# Minibinder variants against a DUF1801 domain-containing protein

The target is a DUF1801 domain-containing protein from Bacteroidota.

Target sequence: MTTVEFLKSYDPKVQEICLHLREIARELLNDSEEILFAGWKNFSYGTADSRADKDLIIYIAPFEESINLGFYRGANLPDKKKLLKGTGKLLRHLKIKSMADYDISDIEQLIFEAKTKRQGTK

Starting minibinder: SQEDLEEEILEYGWELSALLGSIKDPALKKSVKEIVAIVQGMSVKTATQAVLNRLKELEDKVEAEQ

All structures and binding outcomes here are computational predictions, and none has been measured.

## Around target Trp40, Lys41 and Phe63

Problem: Binder Met42, in a loop, grazes target Lys41. How does p.Met42Glu fare against the parent, meaning the best design so far, here the starting sequence?

Solution: It is predicted to fare about equally and is not kept. Glu42 finds no lasting partner, and binder Glu6 loses its salt bridge to target Lys41, suggesting that this bridge contributes little.

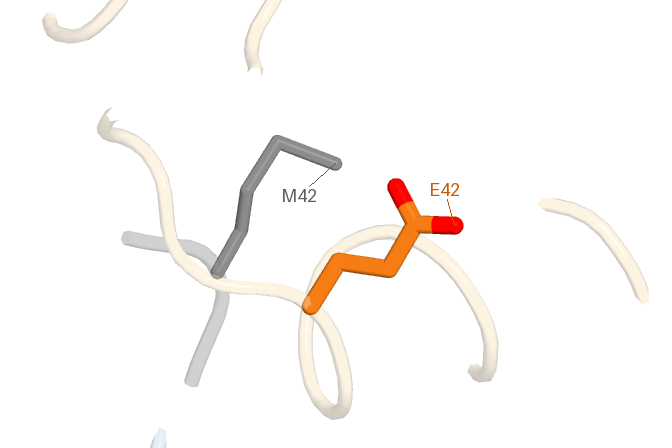
The p.Met42Glu site, with the old side chain gray and the new orange; target residues, blue in close-ups, are too distant to appear. Each close-up shows one of several predicted models, with close polar atoms joined by dashes; the text follows the consensus of the predictions, so the two can differ.

Problem: Binder Trp14, in helix 1, lies against target Phe37, Trp40, Tyr59, Tyr72 and Leu91 and hydrogen-bonds to Tyr72. Binder Gln40, in helix 2, touches target Gly39 and Trp40. What impact do p.Trp14Arg and p.Gln40Met have together?

Solution: A negligible one, by prediction, so the parent stays. Arg14 still meets target Trp40, Tyr59 and Leu91 and hydrogen-bonds to the Trp40 backbone, while Met40 retains only Trp40. Arginine's long side chain may partly substitute for the ring.

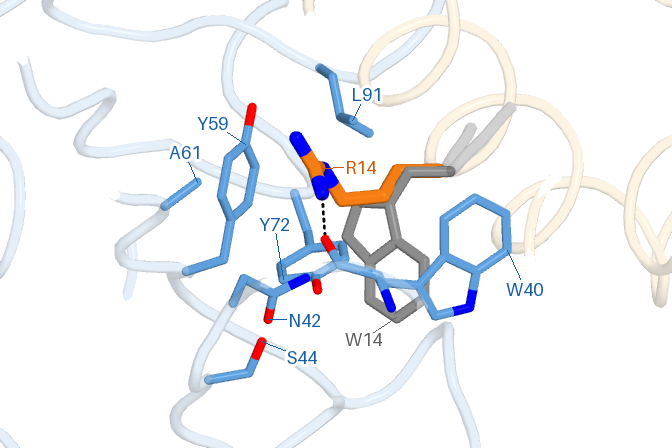
Mutation p.Trp14Arg among target Trp40, Tyr59, Tyr72 and Leu91.

Problem: Binder Glu7, in helix 1, rests on target Phe63 and forms a salt bridge with Lys95. Does p.Glu7Tyr help or hurt binding?

Solution: It hurts predicted binding and is dropped. Tyr7 hydrogen-bonds to target Tyr59 and His93 and touches Phe63, Asn68 and His93, but the salt bridge is gone. Despite the added contacts, a bulky ring may suit this largely polar site poorly.

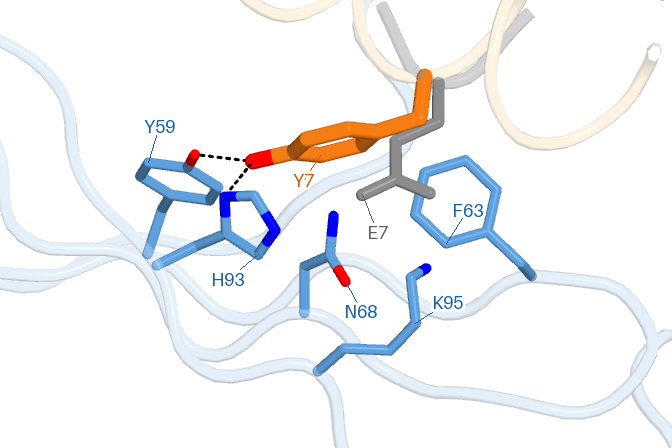
Mutation p.Glu7Tyr beside target Tyr59, Phe63, Asn68, His93 and Lys95.

Problem: Binder Gln40 lies over target Gly39 and Trp40. Is the p.Gln40Lys variant worse at binding than the parent?

Solution: No, they are computed to be comparable, and glutamine stays. Lys40 covers the same residues, probably because both side chains offer a similar hydrocarbon stem.

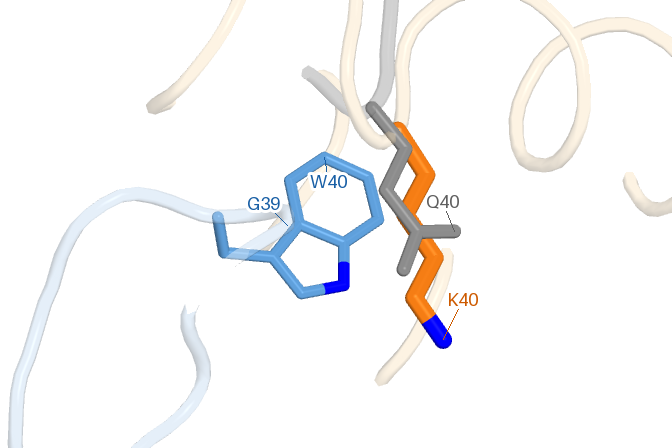
Mutation p.Gln40Lys next to target Gly39 and Trp40.

## The target loop at Lys89

Problem: Binder Gly41, in helix 2, only brushes target Gly39, and binder Glu63, in helix 3, scarcely reaches target Lys89. What affinity change is expected from p.Gly41Thr with p.Glu63Asp?

Solution: None to speak of is predicted, and neither is retained. Thr41 makes no persistent contact, while Asp63 settles against target Lys89 in a salt bridge. Such surface charge pairs often yield little because water competes for both partners.

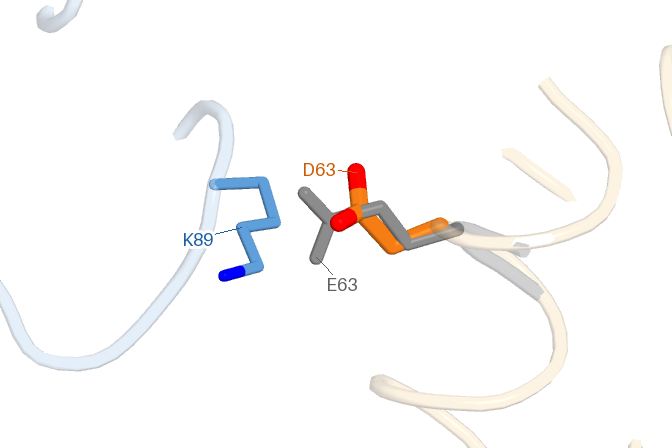
Mutation p.Glu63Asp with target Lys89.

## Binder helices 1 and 2 against the target's aromatic residues

Problem: Binder Leu10, in helix 1, makes only glancing contact with target Trp40, Lys41 and Phe63. Binder Val36, in helix 2, leans on target Trp40. How does a variant with p.Leu10Met and p.Val36Glu fare?

Solution: It fares better in the prediction and becomes the parent. Met10 reaches target Trp40 and Phe63, and Glu36 stays against Trp40. Nearby hydrogen bonds shift, with binder Glu7 gaining target Ser66 and binder Glu11 trading target His93 for Asn68. Flexible methionine may fit between the rings better than branched leucine, but this variant cannot apportion the credit.

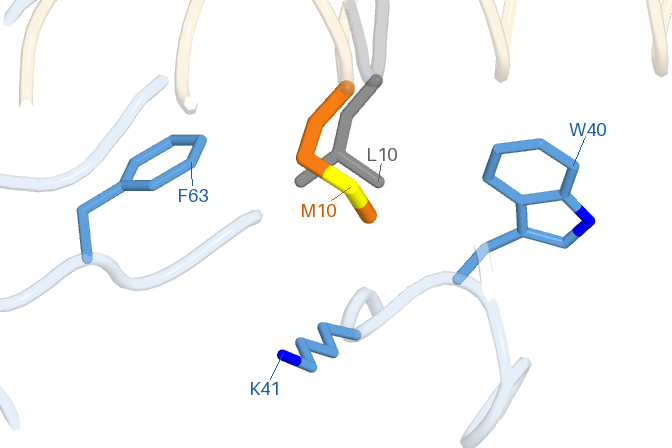
Mutation p.Leu10Met near target Trp40, Lys41 and Phe63.

Problem: Binder Trp14 now touches target Asn42 as well as its earlier partners, and binder Ser17, a turn along helix 1, meets target Trp40. How would you describe the impact of p.Trp14Val with p.Ser17Met?

Solution: Negative, according to the prediction, so both are discarded. Met17 still meets target Trp40. Val14 keeps target Trp40, Tyr72 and Leu91 but loses Phe37, Asn42, Tyr59 and the hydrogen bond to Tyr72. Valine is plausibly too short for a space that tryptophan or arginine can span, though Met17 may share the blame.

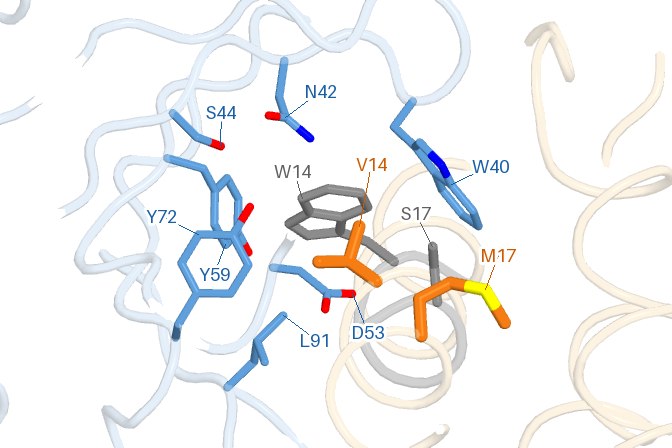
Mutations p.Trp14Val and p.Ser17Met with target Trp40, Asn42, Tyr59, Tyr72 and Leu91.

Problem: Binder Glu7 touches target Phe63, hydrogen-bonds to Ser66 and pairs with Lys95. Does p.Glu7Gln hurt or help?

Solution: Neither, as modelled, and glutamate remains. Gln7 preserves the Phe63 and Ser66 contacts, while binder Asp4 takes over the salt bridge to target Lys95. Size and polarity seem to matter more here than charge.

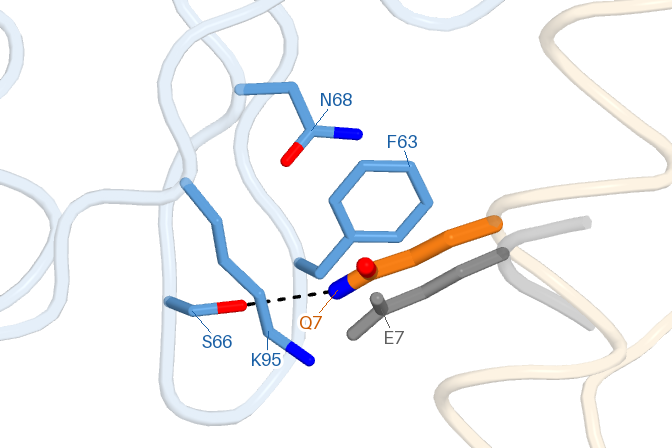
Mutation p.Glu7Gln beside target Phe63, Ser66, Asn68 and Lys95.

Problem: Binder Glu11, in helix 1, hydrogen-bonds to target Tyr59 and Asn68 and lies against Tyr59 and His93. Binder Ser17 touches target Trp40. Is a variant with p.Glu11His and p.Ser17Asp worse than the parent?

Solution: No, predicted binding is comparable, and the parent stands. His11 keeps target Asn68 and His93 but gives up Tyr59. Asp17 stays on target Trp40 and adds a salt bridge to Lys54. Gains and losses may cancel, or both mutations may matter little.

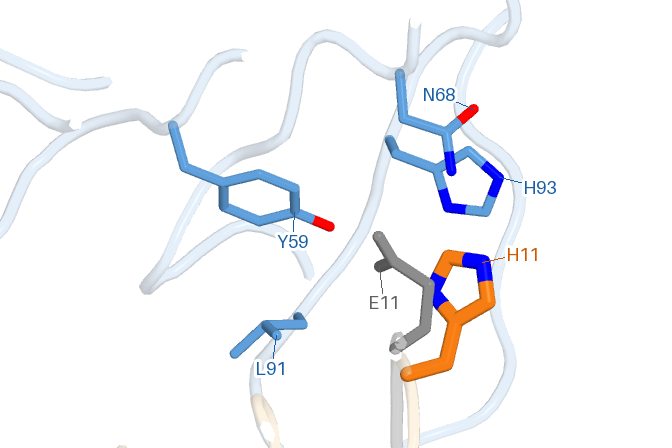
Mutation p.Glu11His among target Tyr59, Asn68, Leu91 and His93.

Problem: Binder Ala18, in helix 1, hardly reaches target Asp53 and Tyr72. What is the expected affinity change for p.Ala18Val?

Solution: An increase is predicted, and the mutation joins the parent. Val18 sits against target Tyr72, and its extra methyl groups probably fill a gap beside the ring. Binder Glu7 also switches its hydrogen bond from target Ser66 to Asn68.

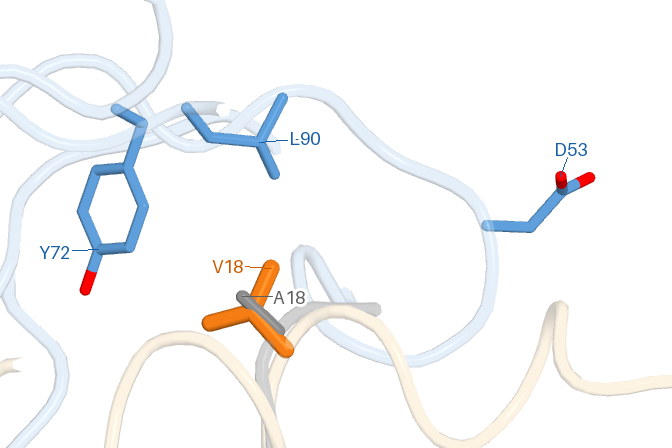
Mutation p.Ala18Val near target Asp53, Tyr72 and Leu90.

Problem: Binder Gly13, in helix 1, just skims target Trp40. How does p.Gly13Leu fare against the parent?

Solution: It is predicted to fare far worse and is rejected. Leu13 presses on target Trp40, while binder Glu7 and Glu11 lose contacts with target Asn68, and Glu11 its packing against target Tyr59. The likely cause is crowding: glycine lets the helix approach closely, whereas leucine may shift it.

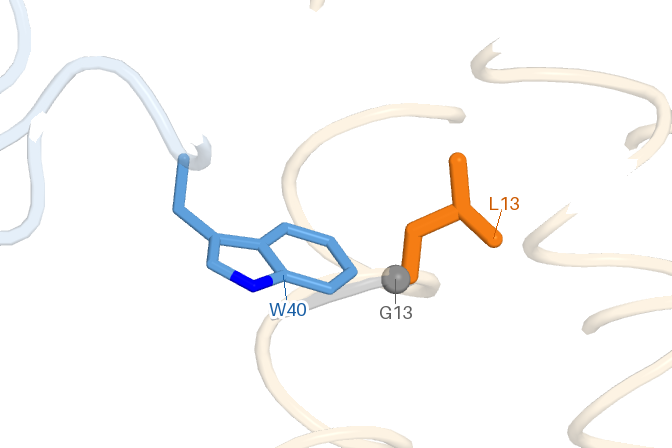
Mutation p.Gly13Leu with target Trp40.

Problem: Binder Glu6, early in helix 1, now has only marginal contact with target Lys41. What impact does p.Glu6Tyr have on binding?

Solution: A positive one, by prediction, making this the new parent. Tyr6 hydrogen-bonds to target Lys41 and lies against Phe63. Tyrosine seems to suit this mixed patch, offering a hydroxyl to the amine and a ring to the aromatic neighbour. Binder Glu7 also returns to target Ser66, and binder Glu11 regains its hydrogen bond to target His93.

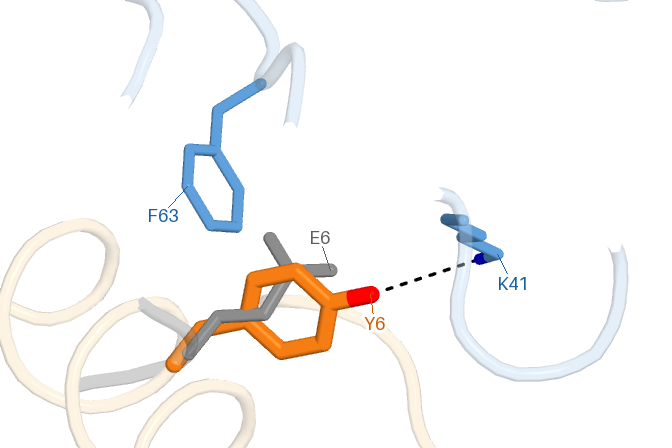
Mutation p.Glu6Tyr beside target Lys41 and Phe63.

## The surroundings of target Trp40 and Lys95

Problem: Binder Glu36 rests against target Trp40. Does p.Glu36Val, which restores the starting residue, help or hurt?

Solution: It hurts computed binding, so Glu36 stays. Val36 also touches target Trp40 and nothing else changes, so the contacts do not explain the loss. The reversal does indicate that Glu36 contributes in its own right, at least in this parent.

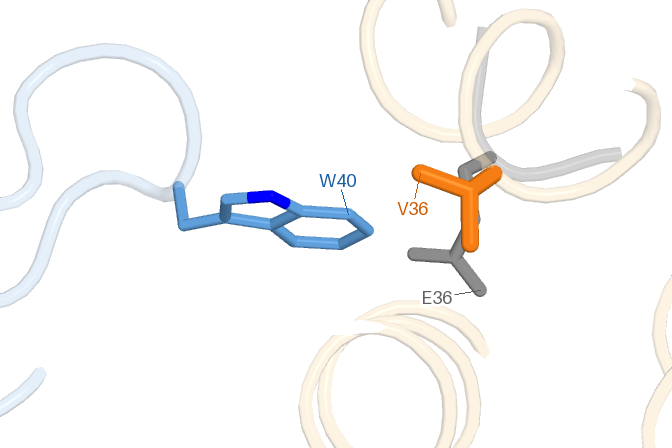
Mutation p.Glu36Val next to target Trp40.

Problem: In the current parent, binder Glu7 again engages target Phe63, Ser66 and Lys95. Is p.Glu7Gln worse in this setting?

Solution: No, the two are again predicted to be comparable, and Glu7 is kept. Gln7 holds target Phe63 and Ser66 and replaces the Lys95 salt bridge with a hydrogen bond, further suggesting that the charge is dispensable.

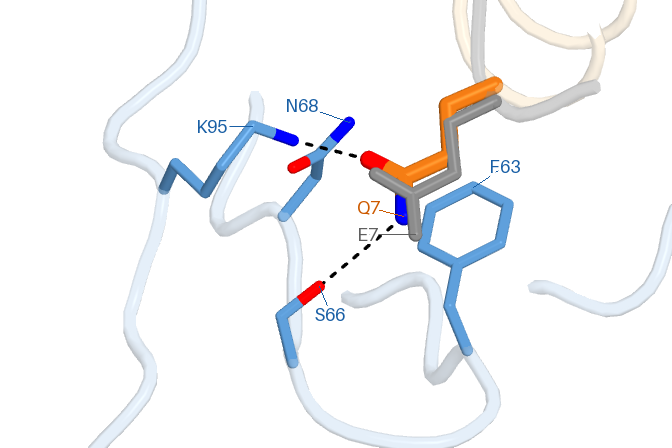
Mutation p.Glu7Gln with target Phe63, Ser66, Asn68 and Lys95.

Problem: Binder Ser17 sits against target Trp40. What affinity change is expected for p.Ser17Tyr?

Solution: Essentially none is computed, so serine stays. Tyr17 reaches target Phe37 as well as Trp40, but binder Trp14 loses its hydrogen bond to target Tyr72, and contacts with target Gly88 and Lys89 thin out. These losses may offset the extra aromatic packing.

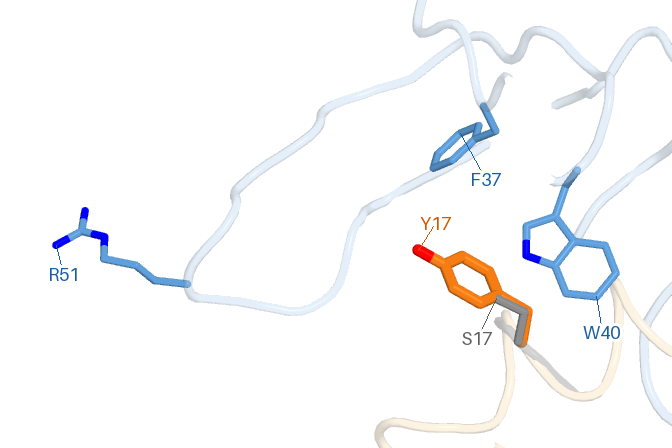
Mutation p.Ser17Tyr near target Phe37, Trp40 and Arg51.

Problem: Binder Gln40 covers target Gly39 and Trp40 and now hydrogen-bonds to the Gly39 backbone. How does p.Gln40Arg fare?

Solution: About equally in the prediction, and it is not carried forward. Arg40 keeps the packing without the hydrogen bond. As with lysine, a long, flexible side chain appears sufficient.

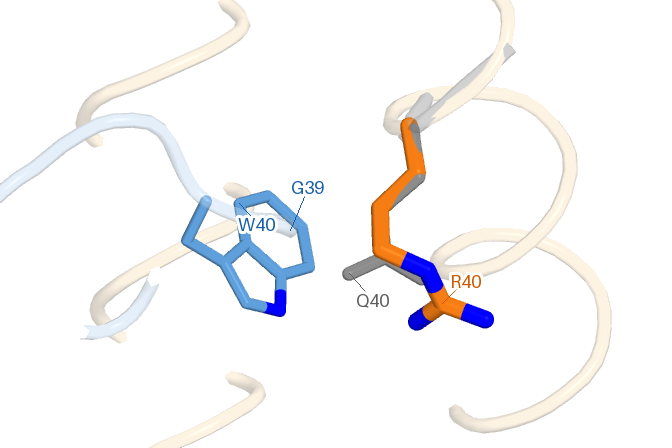
Mutation p.Gln40Arg beside target Gly39 and Trp40.

Problem: Binder Glu36 lies alongside target Trp40. How would you describe the impact of p.Glu36Asp?

Solution: Negligible, as modelled, leaving the parent unchanged. Asp36 touches target Trp40 and hydrogen-bonds to it, while binder Gln40 loses its bond to the target Gly39 backbone. Since aspartate matches glutamate and valine falls short, the position may prefer an acidic or polar group.

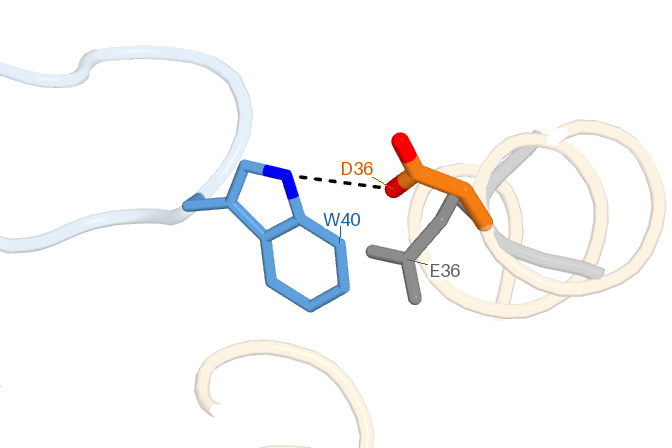
Mutation p.Glu36Asp with target Trp40.

## The whole interface

The best design overall carries p.Glu6Tyr, p.Leu10Met, p.Ala18Val and p.Val36Glu. It is predicted to bind far better than the starting design, and its interface is modelled with confidence.

Final sequence: SQEDLYEEIMEYGWELSVLLGSIKDPALKKSVKEIEAIVQGMSVKTATQAVLNRLKELEDKVEAEQ

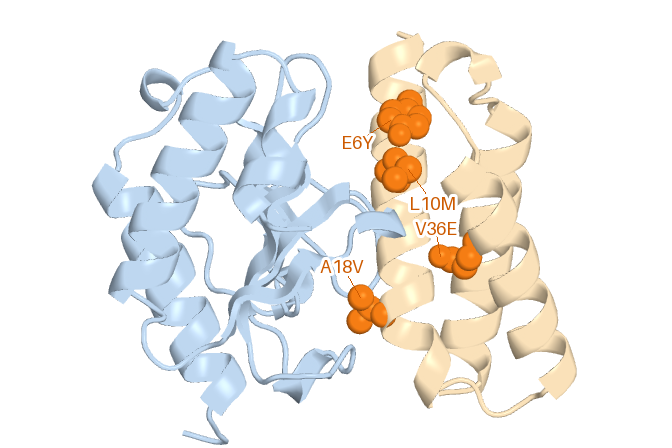
The final complex, with the target pale blue, the binder pale orange and side chains that differ from the start as orange spheres.

The predictions favor a binder whose helix 1 carries most of the interface and fits closely against the target's aromatic residues. That means tyrosine at binder position 6 for target Lys41 and Phe63, and valine at 18 for target Tyr72. Methionine at 10 spans target Trp40 and Phe63, though its effect is never isolated. Position 14 appears to need a large side chain, such as tryptophan or perhaps arginine, judging only from paired mutations.

Among the binder's polar positions, the predictions favor glutamate or glutamine at 7, for target Ser66 and Lys95, and glutamate or aspartate at 36, beside target Trp40. A hydrogen-bonding residue at 11 fits target Asn68 and His93, and binder positions 17 and 40 accept several side chains. Binder Tyr12, Glu15, Leu19 and Glu59 line the target loop from Thr87 to Leu91, but their preferences are untested.

The predictions disfavor tyrosine at binder position 7, valine at 36 and probably a short side chain at 14. Above all, they argue against bulk at 13, where glycine seems to leave room for target Trp40.